# An antibody against a helix and strand of a DUF4406 protein

An aspartate sits among alanines and valines on a helix of the target, a DUF4406 domain-containing protein. This helix, a neighbouring strand and the acidic loop between them form the site for an antibody Fv. All structures and binding changes here are computed predictions, not observations.

Target: MTKLFISQPMRGRRMADIVRERKTLVADAAVALQEDEIAVLDTLFDDTDATPLALLARALGKLAEADAVIFAPGWETARGCRMEHLAAEEYGIRIVEG

Starting antibody: VH: QVQLVQSGAEVKKPGSSVKVSCKASGGIIRAFFLSWVRQAPGQGLEWMGWIRANSGFKNYAQKFQGRVIITADESSNTAYMELNSLKSEDTAVYYCAKEGDGEMEDNIAVFGKPLDIWGQGTMVTVSS VL: DIVLTQTPLSLPVSLGDQASISCRSSQSLLKSNGTNALHWYLQKPGQSPKLLIYKASERHSGVPDRFSGSGSGTDFTLKISRVEAEDLGVYFCSQNSLFSPGTFGAGTKLELK

In silico complex, binder last:
Amino acid sequence: MTKLFISQPMRGRRMADIVRERKTLVADAAVALQEDEIAVLDTLFDDTDATPLALLARALGKLAEADAVIFAPGWETARGCRMEHLAAEEYGIRIVEG
Amino acid sequence: QVQLVQSGAEVKKPGSSVKVSCKASGGIIRAFFLSWVRQAPGQGLEWMGWIRANSGFKNYAQKFQGRVIITADESSNTAYMELNSLKSEDTAVYYCAKEGDGEMEDNIAVFGKPLDIWGQGTMVTVSS
Amino acid sequence: DIVLTQTPLSLPVSLGDQASISCRSSQSLLKSNGTNALHWYLQKPGQSPKLLIYKASERHSGVPDRFSGSGSGTDFTLKISRVEAEDLGVYFCSQNSLFSPGTFGAGTKLELK
């Protein structure tokens, strides 16, 4: 089963909007990958004590498991998404276009 | 609640075209997997094709390839199915229907969901 | 293309009878998560089809528990434990995929003897 990493800006957003956006991105990725079934890597961390860098480290650990990554619109404005994008490019993780 | 409301019944001559509309409310049509299904009188259901406007992707059943055009207009939140070169055997009720939204259980998304919301149907009669 | 074969095509019943409808798929509909992508619809006279059972065995909201679905892979069954008048109509099994045409069985007409 294809493992998908979703990179989306989180800061200042309601969880309902993030979840709704994830559903849209997964559907777009499924079409791009030509796959009926997608395993979505869990990157919705709820650890309120973690530093931003610690959360990025956990996200990069999940990215290392990915077969493909999709970036939400506006990802360029979020530091974490830019770091994830750089990692995907430099380490050859497939980036699917939505 | 998502609802799908279709355009009214049509009577057409052989060789002409028909364009059936499907207006969505309670949801944004560009984010749907929206299917068109027809049913000739006294017959079963026949899948025609689907669209996901967000992805720009369409799929048509081979039987209708080259005759059917499925589109969506985001500004009016309306999908359309156009069937060209009509024949008497195209007399049918035409339905639009939306796939259910995927819910990820245990972080697995599975597509090919059931058609959970159907339009009321549009009767298209093709006769001389 | 995936072919769905329904049997019987006509099922005459008396009210209160048990009813059983079969759907056989030309290919396995079992998904990696253990679910089956096989759905059942009821179309009452003069109405649009309505979702009845999804993923082979899950009742859609508002569907009475006298309806049950079972099966896996290629062989599926819809059962009605006690037929009521509102259950009369045509039952369709279906499958759909992002990559192949969606298909329907030919339908089973549940009708009074």

Numbering is sequential along each chain, and residues without a chain label belong to the target. Each variant is built on and compared with the reference, the best design so far.

## The strand and the helix face

Heavy-chain asparagine 107 to glycine, with light-chain serine 97 to threonine, ranks better, and both enter the reference. The glycine, in CDR-H3, keeps the backbone hydrogen bond to strand residue Val40, which needs no side chain. The threonine, in CDR-L3, trades a hydrogen bond to Asp36 for packing. Either could supply the gain.

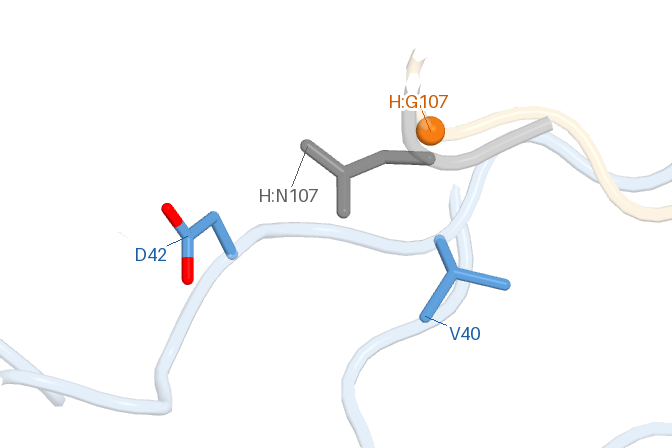
Heavy-chain asparagine 107 to glycine near Val40 and Asp42, with the old side chain gray, the new residue orange and the target blue. These views use one predicted model apiece and draw its polar contacts as dashes; the description keeps to bonds found in a majority of the models.

Computed binding goes down with heavy-chain arginine 52 to lysine plus light-chain serine 32 to asparagine. The lysine, in CDR-H2, retains the salt bridge to the helix aspartate, Asp28. The asparagine, in CDR-L1, keeps the hydrogen bonds to Glu37. Both add packing, so the contacts leave the loss unexplained.

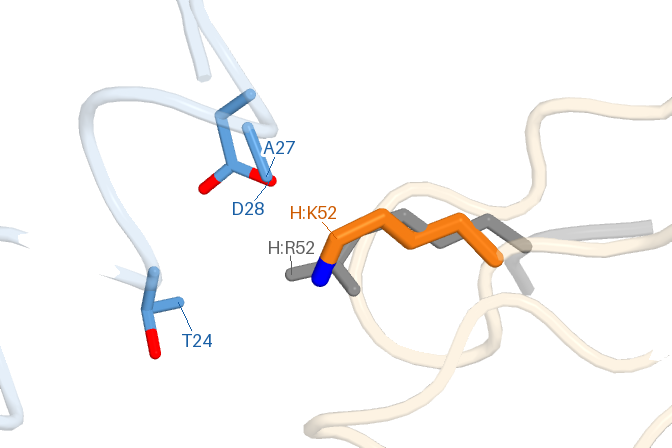
Heavy-chain arginine 52 to lysine beside Thr24, Ala27 and Asp28.

Heavy-chain phenylalanine 57 to leucine and phenylalanine 111 to isoleucine together bring a large predicted loss. The leucine still meets Val31. The isoleucine holds Ala30 and Asp36 but misses Val26 and Ala27, suggesting that the longer aromatic side chain helps span helix and loop.

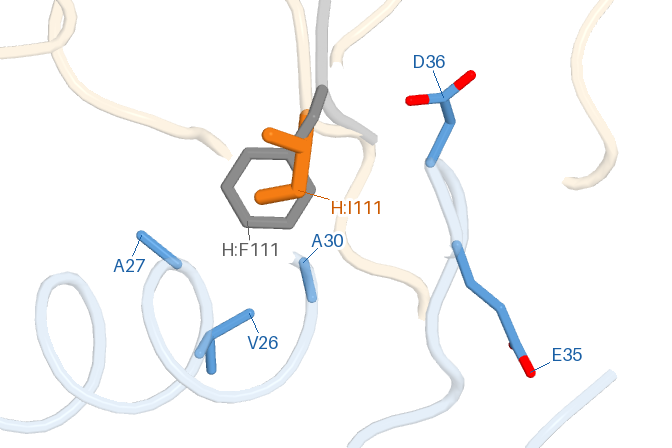
Heavy-chain phenylalanine 111 to isoleucine near Val26, Ala27, Ala30 and Asp36.

Heavy-chain alanine 109 to glycine ranks far worse. The backbone hydrogen bond to Ile38 survives, so the cost may come from a more flexible CDR-H3 or the space the methyl group leaves.

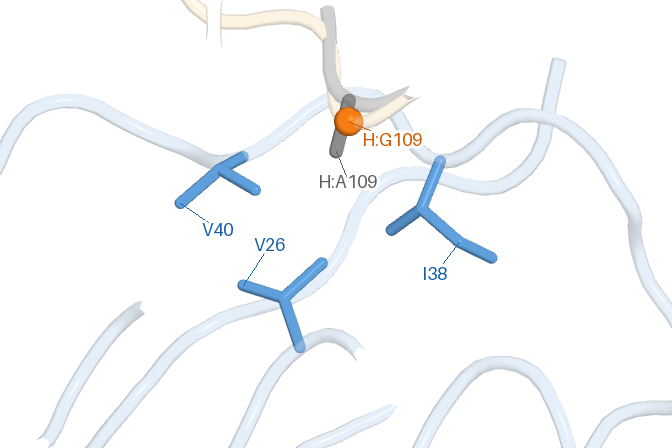
Heavy-chain alanine 109 to glycine beside Val26, Ile38 and Val40.

Changing heavy-chain arginine 52 to glutamine is expected to reduce affinity. The salt bridge to Asp28 becomes a hydrogen bond, and heavy-chain Asn54 adds another. Neutral donors apparently do not make up for the arginine.

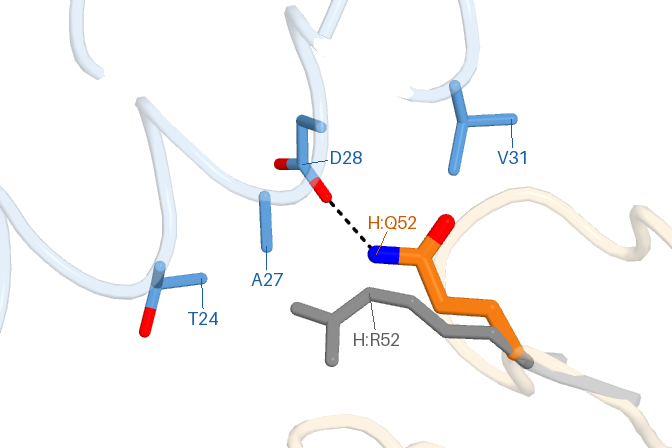
Heavy-chain arginine 52 to glutamine near Asp28 and Val31.

With heavy-chain alanine 109 to valine, computed binding goes up, and the replacement is kept. Valine preserves the bond to Ile38 and reaches Val26, while heavy-chain Gly102 and Met104 gain contacts with Lys23. The progression from glycine through alanine to valine suggests a benefit from nonpolar bulk, perhaps helped by valine's preference for an extended backbone.

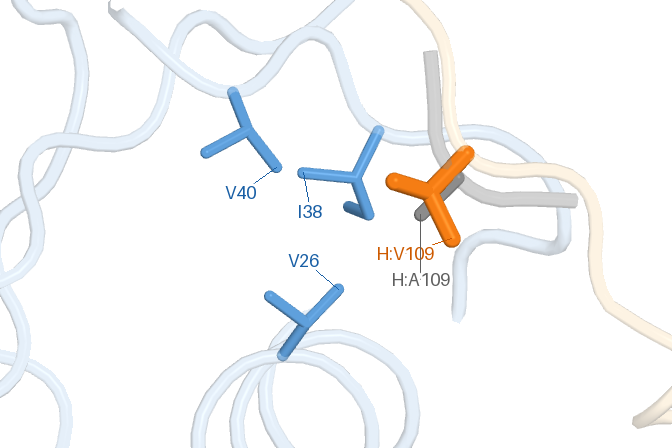
Heavy-chain alanine 109 to valine beside Val26, Ile38 and Val40.

## The margins of the site

Heavy-chain isoleucine 29 to valine ranks worse. Neither residue makes lasting contact with the target, so any effect is probably indirect, perhaps through the packing of CDR-H1.

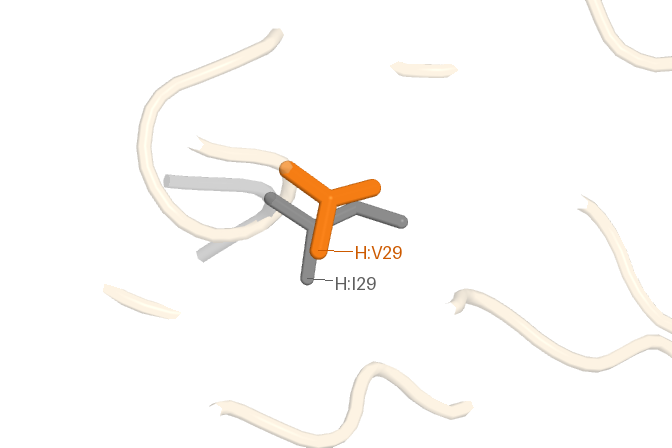
Heavy-chain isoleucine 29 to valine, with no target residue close enough to show.

A predicted loss follows heavy-chain valine 110 to isoleucine. Both side chains rest against Glu37 on the strand. The extra carbon finds no new partner, but the contacts do not reveal why it hurts.

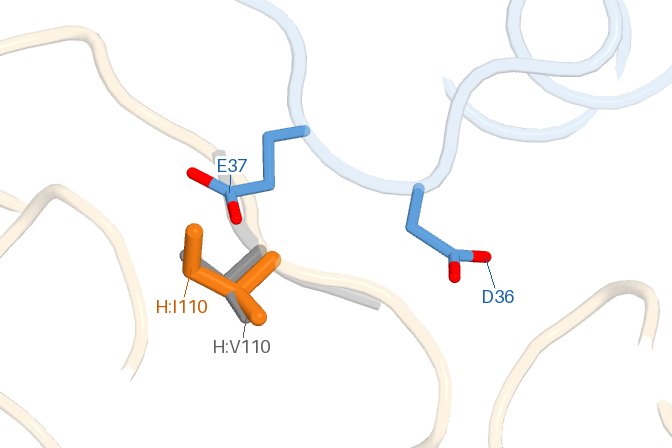
Heavy-chain valine 110 to isoleucine beside Asp36 and Glu37.

## CDR-H2 on the helix and the light chain by the loop

Heavy-chain serine 55 to methionine, with phenylalanine 57 to alanine in the same loop, is expected to enhance affinity, and both are carried forward. Methionine gives up serine's hydrogen bond to Asp28 but lies across Asp28, Val31, Ala32 and Gly98, while heavy-chain Asn54 bonds to the aspartate. The alanine only grazes Val31, where the ring had packed. Removing the ring may make room for its neighbours, though neither replacement is tested alone.

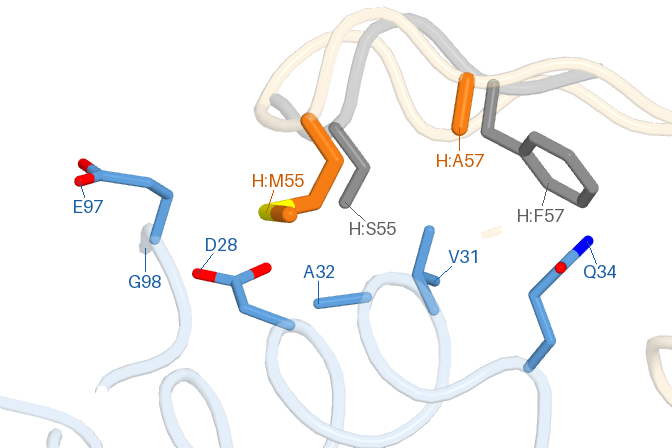
Heavy-chain serine 55 to methionine and phenylalanine 57 to alanine near Asp28, Val31, Ala32 and Gly98.

Computed binding drops sharply with heavy-chain arginine 52 to tyrosine plus light-chain lysine 31 to leucine. In this reference, the arginine bonds to the Thr24 backbone, pairs with Asp28 and leans on Val31. Tyrosine packs along the helix and hydrogen-bonds to Asp28, but lacks the charge and the Thr24 bond. The leucine's closer contact with Glu37 does not rescue the pair.

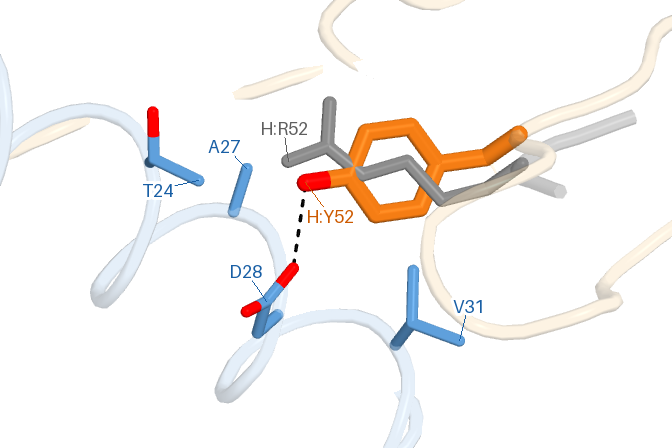
Heavy-chain arginine 52 to tyrosine beside Thr24, Asp28 and Val31.

Heavy-chain glycine 107 to alanine, with light-chain asparagine 33 to arginine, ranks far worse. The Val40 backbone bond remains, and the arginine meets Met1 where asparagine had brushed Glu37. Light-chain Thr97 loses Asp36, however, and light-chain Phe99 loses Ala30 and Val31, suggesting that CDR-L3 sits less snugly.

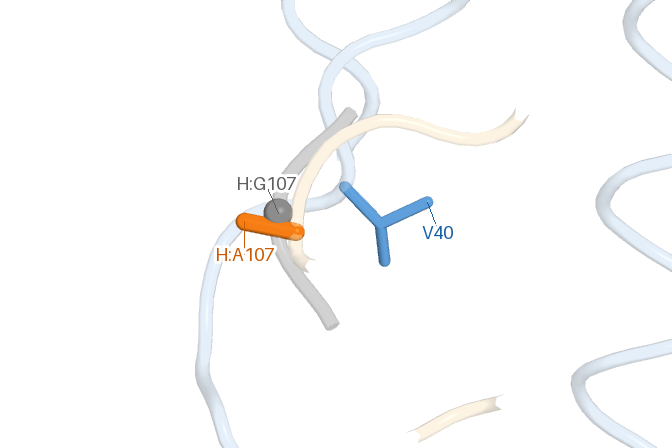
Heavy-chain glycine 107 to alanine beside Val40.

Combining heavy-chain phenylalanine 32 to leucine with heavy-chain arginine 52 to tyrosine gives a predicted loss. The CDR-H1 position has no stable target contact before or after. Tyrosine again forfeits the Asp28 salt bridge and the Thr24 bond, which is the likelier cause.

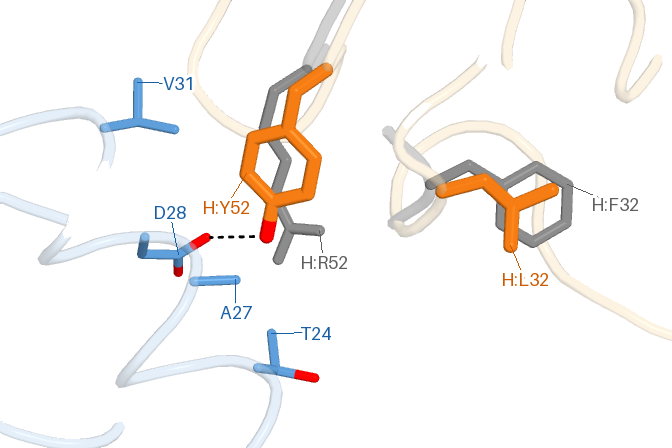
Heavy-chain arginine 52 to tyrosine and phenylalanine 32 to leucine, shown with Thr24 and Asp28.

Light-chain serine 32 to arginine and phenylalanine 99 to tryptophan leave computed binding about level, so the reference stands. The arginine gains Met1 but loses a side-chain hydrogen bond to Glu37. The tryptophan bonds to the Glu35 backbone but releases Ala30. These exchanges may cancel.

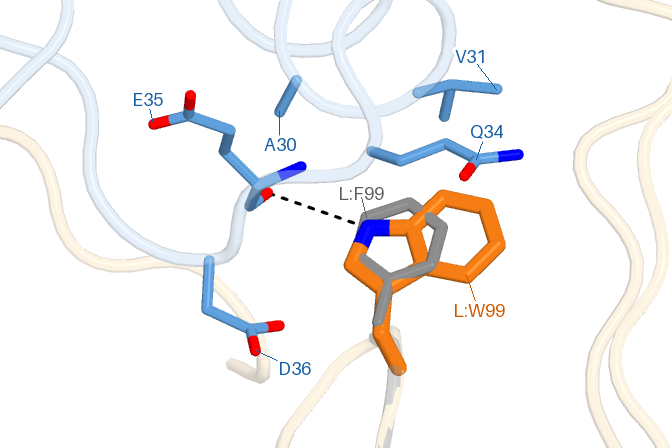
Light-chain phenylalanine 99 to tryptophan near Ala30, Val31 and Glu35.

Heavy-chain arginine 52 to histidine and alanine 57 to tyrosine are together expected to reduce affinity greatly. The shorter histidine keeps none of arginine's contacts. Tyrosine reaches Asp28, but heavy-chain Met55 loses Val31 and Ala32, possibly crowded by the new ring.

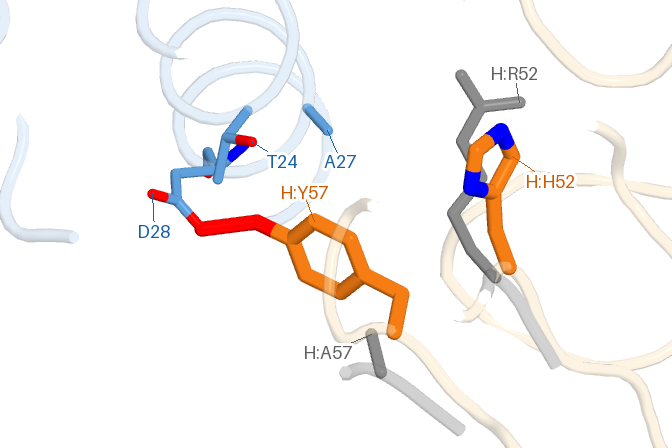
Heavy-chain arginine 52 to histidine and alanine 57 to tyrosine near Asp28, with the old binder overlaid on the new pose.

A large predicted loss accompanies heavy-chain arginine 52 to threonine plus heavy-chain valine 110 to alanine. Threonine has no lasting hold on the helix, and alanine only skims Asp36 and Glu37. Shortening both side chains probably weakens two parts of the interface at once.

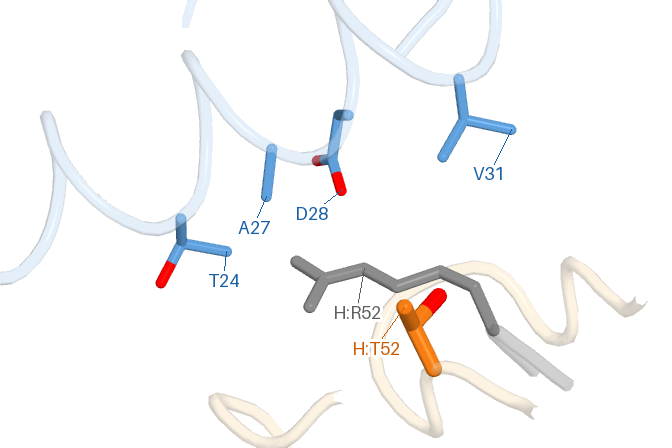
Heavy-chain arginine 52 to threonine near Thr24, Asp28 and Val31.

## CDR-H3 beside Lys23

Heavy-chain glutamate 105 to isoleucine ranks worse. Glutamate lies against Lys23 and Val26, whereas isoleucine holds neither. Although no salt bridge is modelled, a negative charge may suit the neighbourhood of Arg22 and Lys23.

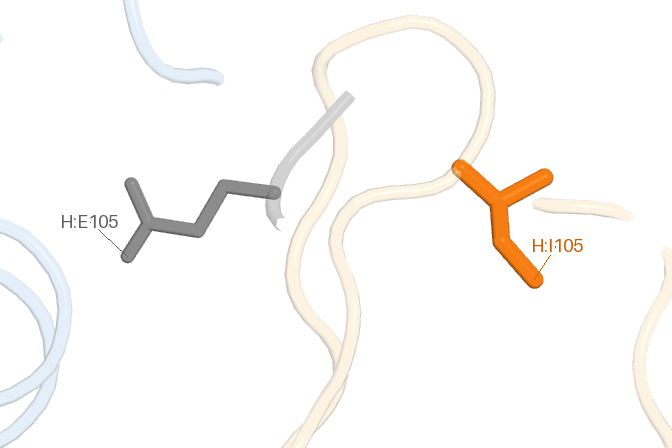
Heavy-chain glutamate 105 to isoleucine, with the old binder overlaid on the new pose and no target residue close enough to show.

Computed binding falls steeply with heavy-chain glutamate 105 to arginine. The same packing disappears, as does the backbone bond from light-chain Phe99 to Asp36. Repulsion from the basic stretch of helix could explain why reversing the charge costs more than removing it.

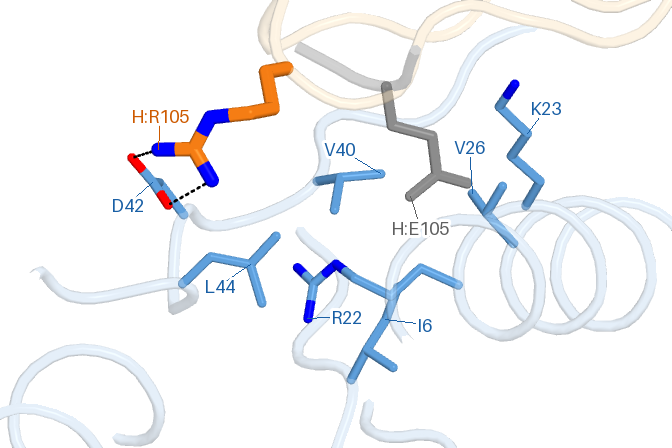
Heavy-chain glutamate 105 to arginine near Arg22, Lys23 and Val26.

## Where the helix meets the loop

Heavy-chain tryptophan 50 to leucine, with light-chain phenylalanine 99 to lysine, ranks far worse. The leucine loses a faint contact with Val31. The lysine forms a salt bridge with Glu35 but surrenders Ala30, Val31, Gln34 and the backbone bond to Asp36. A charge pair seems poor compensation for broad aromatic packing, though the missing tryptophan may also matter.

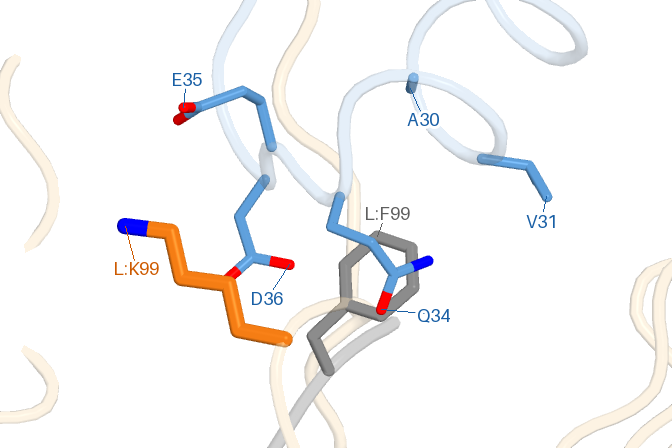
Light-chain phenylalanine 99 to lysine near Val31, Gln34, Glu35 and Asp36.

## The whole interface

The best design overall: VH: QVQLVQSGAEVKKPGSSVKVSCKASGGIIRAFFLSWVRQAPGQGLEWMGWIRANMGAKNYAQKFQGRVIITADESSNTAYMELNSLKSEDTAVYYCAKEGDGEMEDGIVVFGKPLDIWGQGTMVTVSS VL: DIVLTQTPLSLPVSLGDQASISCRSSQSLLKSNGTNALHWYLQKPGQSPKLLIYKASERHSGVPDRFSGSGSGTDFTLKISRVEAEDLGVYFCSQNTLFSPGTFGAGTKLELK

It carries heavy-chain Met55, Ala57, Gly107 and Val109 with light-chain Thr97. It ranks far better than the start, and its interface is predicted with confidence.

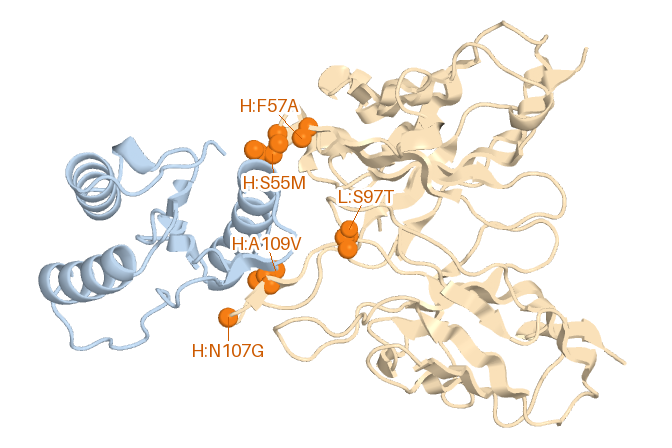
The final complex, with the target pale blue, the antibody pale orange and side chains that differ from the start as orange spheres.

Along the loop and strand, the predictions favor backbone pairing from heavy-chain positions 107, 109 and 111 to Val40, Ile38 and Asp36. Valine is the best residue tried at heavy-chain 109 and 110. On the helix, they favor heavy-chain Arg52 at Asp28, heavy-chain Glu105 beside Lys23, and a long nonpolar side chain at heavy-chain 55 paired with a small one at 57. Aromatic rings at heavy-chain 111 and light-chain 99 appear to suit the junction of helix and loop, although that evidence comes from paired replacements.

The predictions argue against glycine at heavy-chain 109, a positive charge at heavy-chain 105, and trimming heavy-chain Ile29, despite its lack of target contact. Every variant that gives up heavy-chain Arg52 ranks worse, even the one that keeps its charge.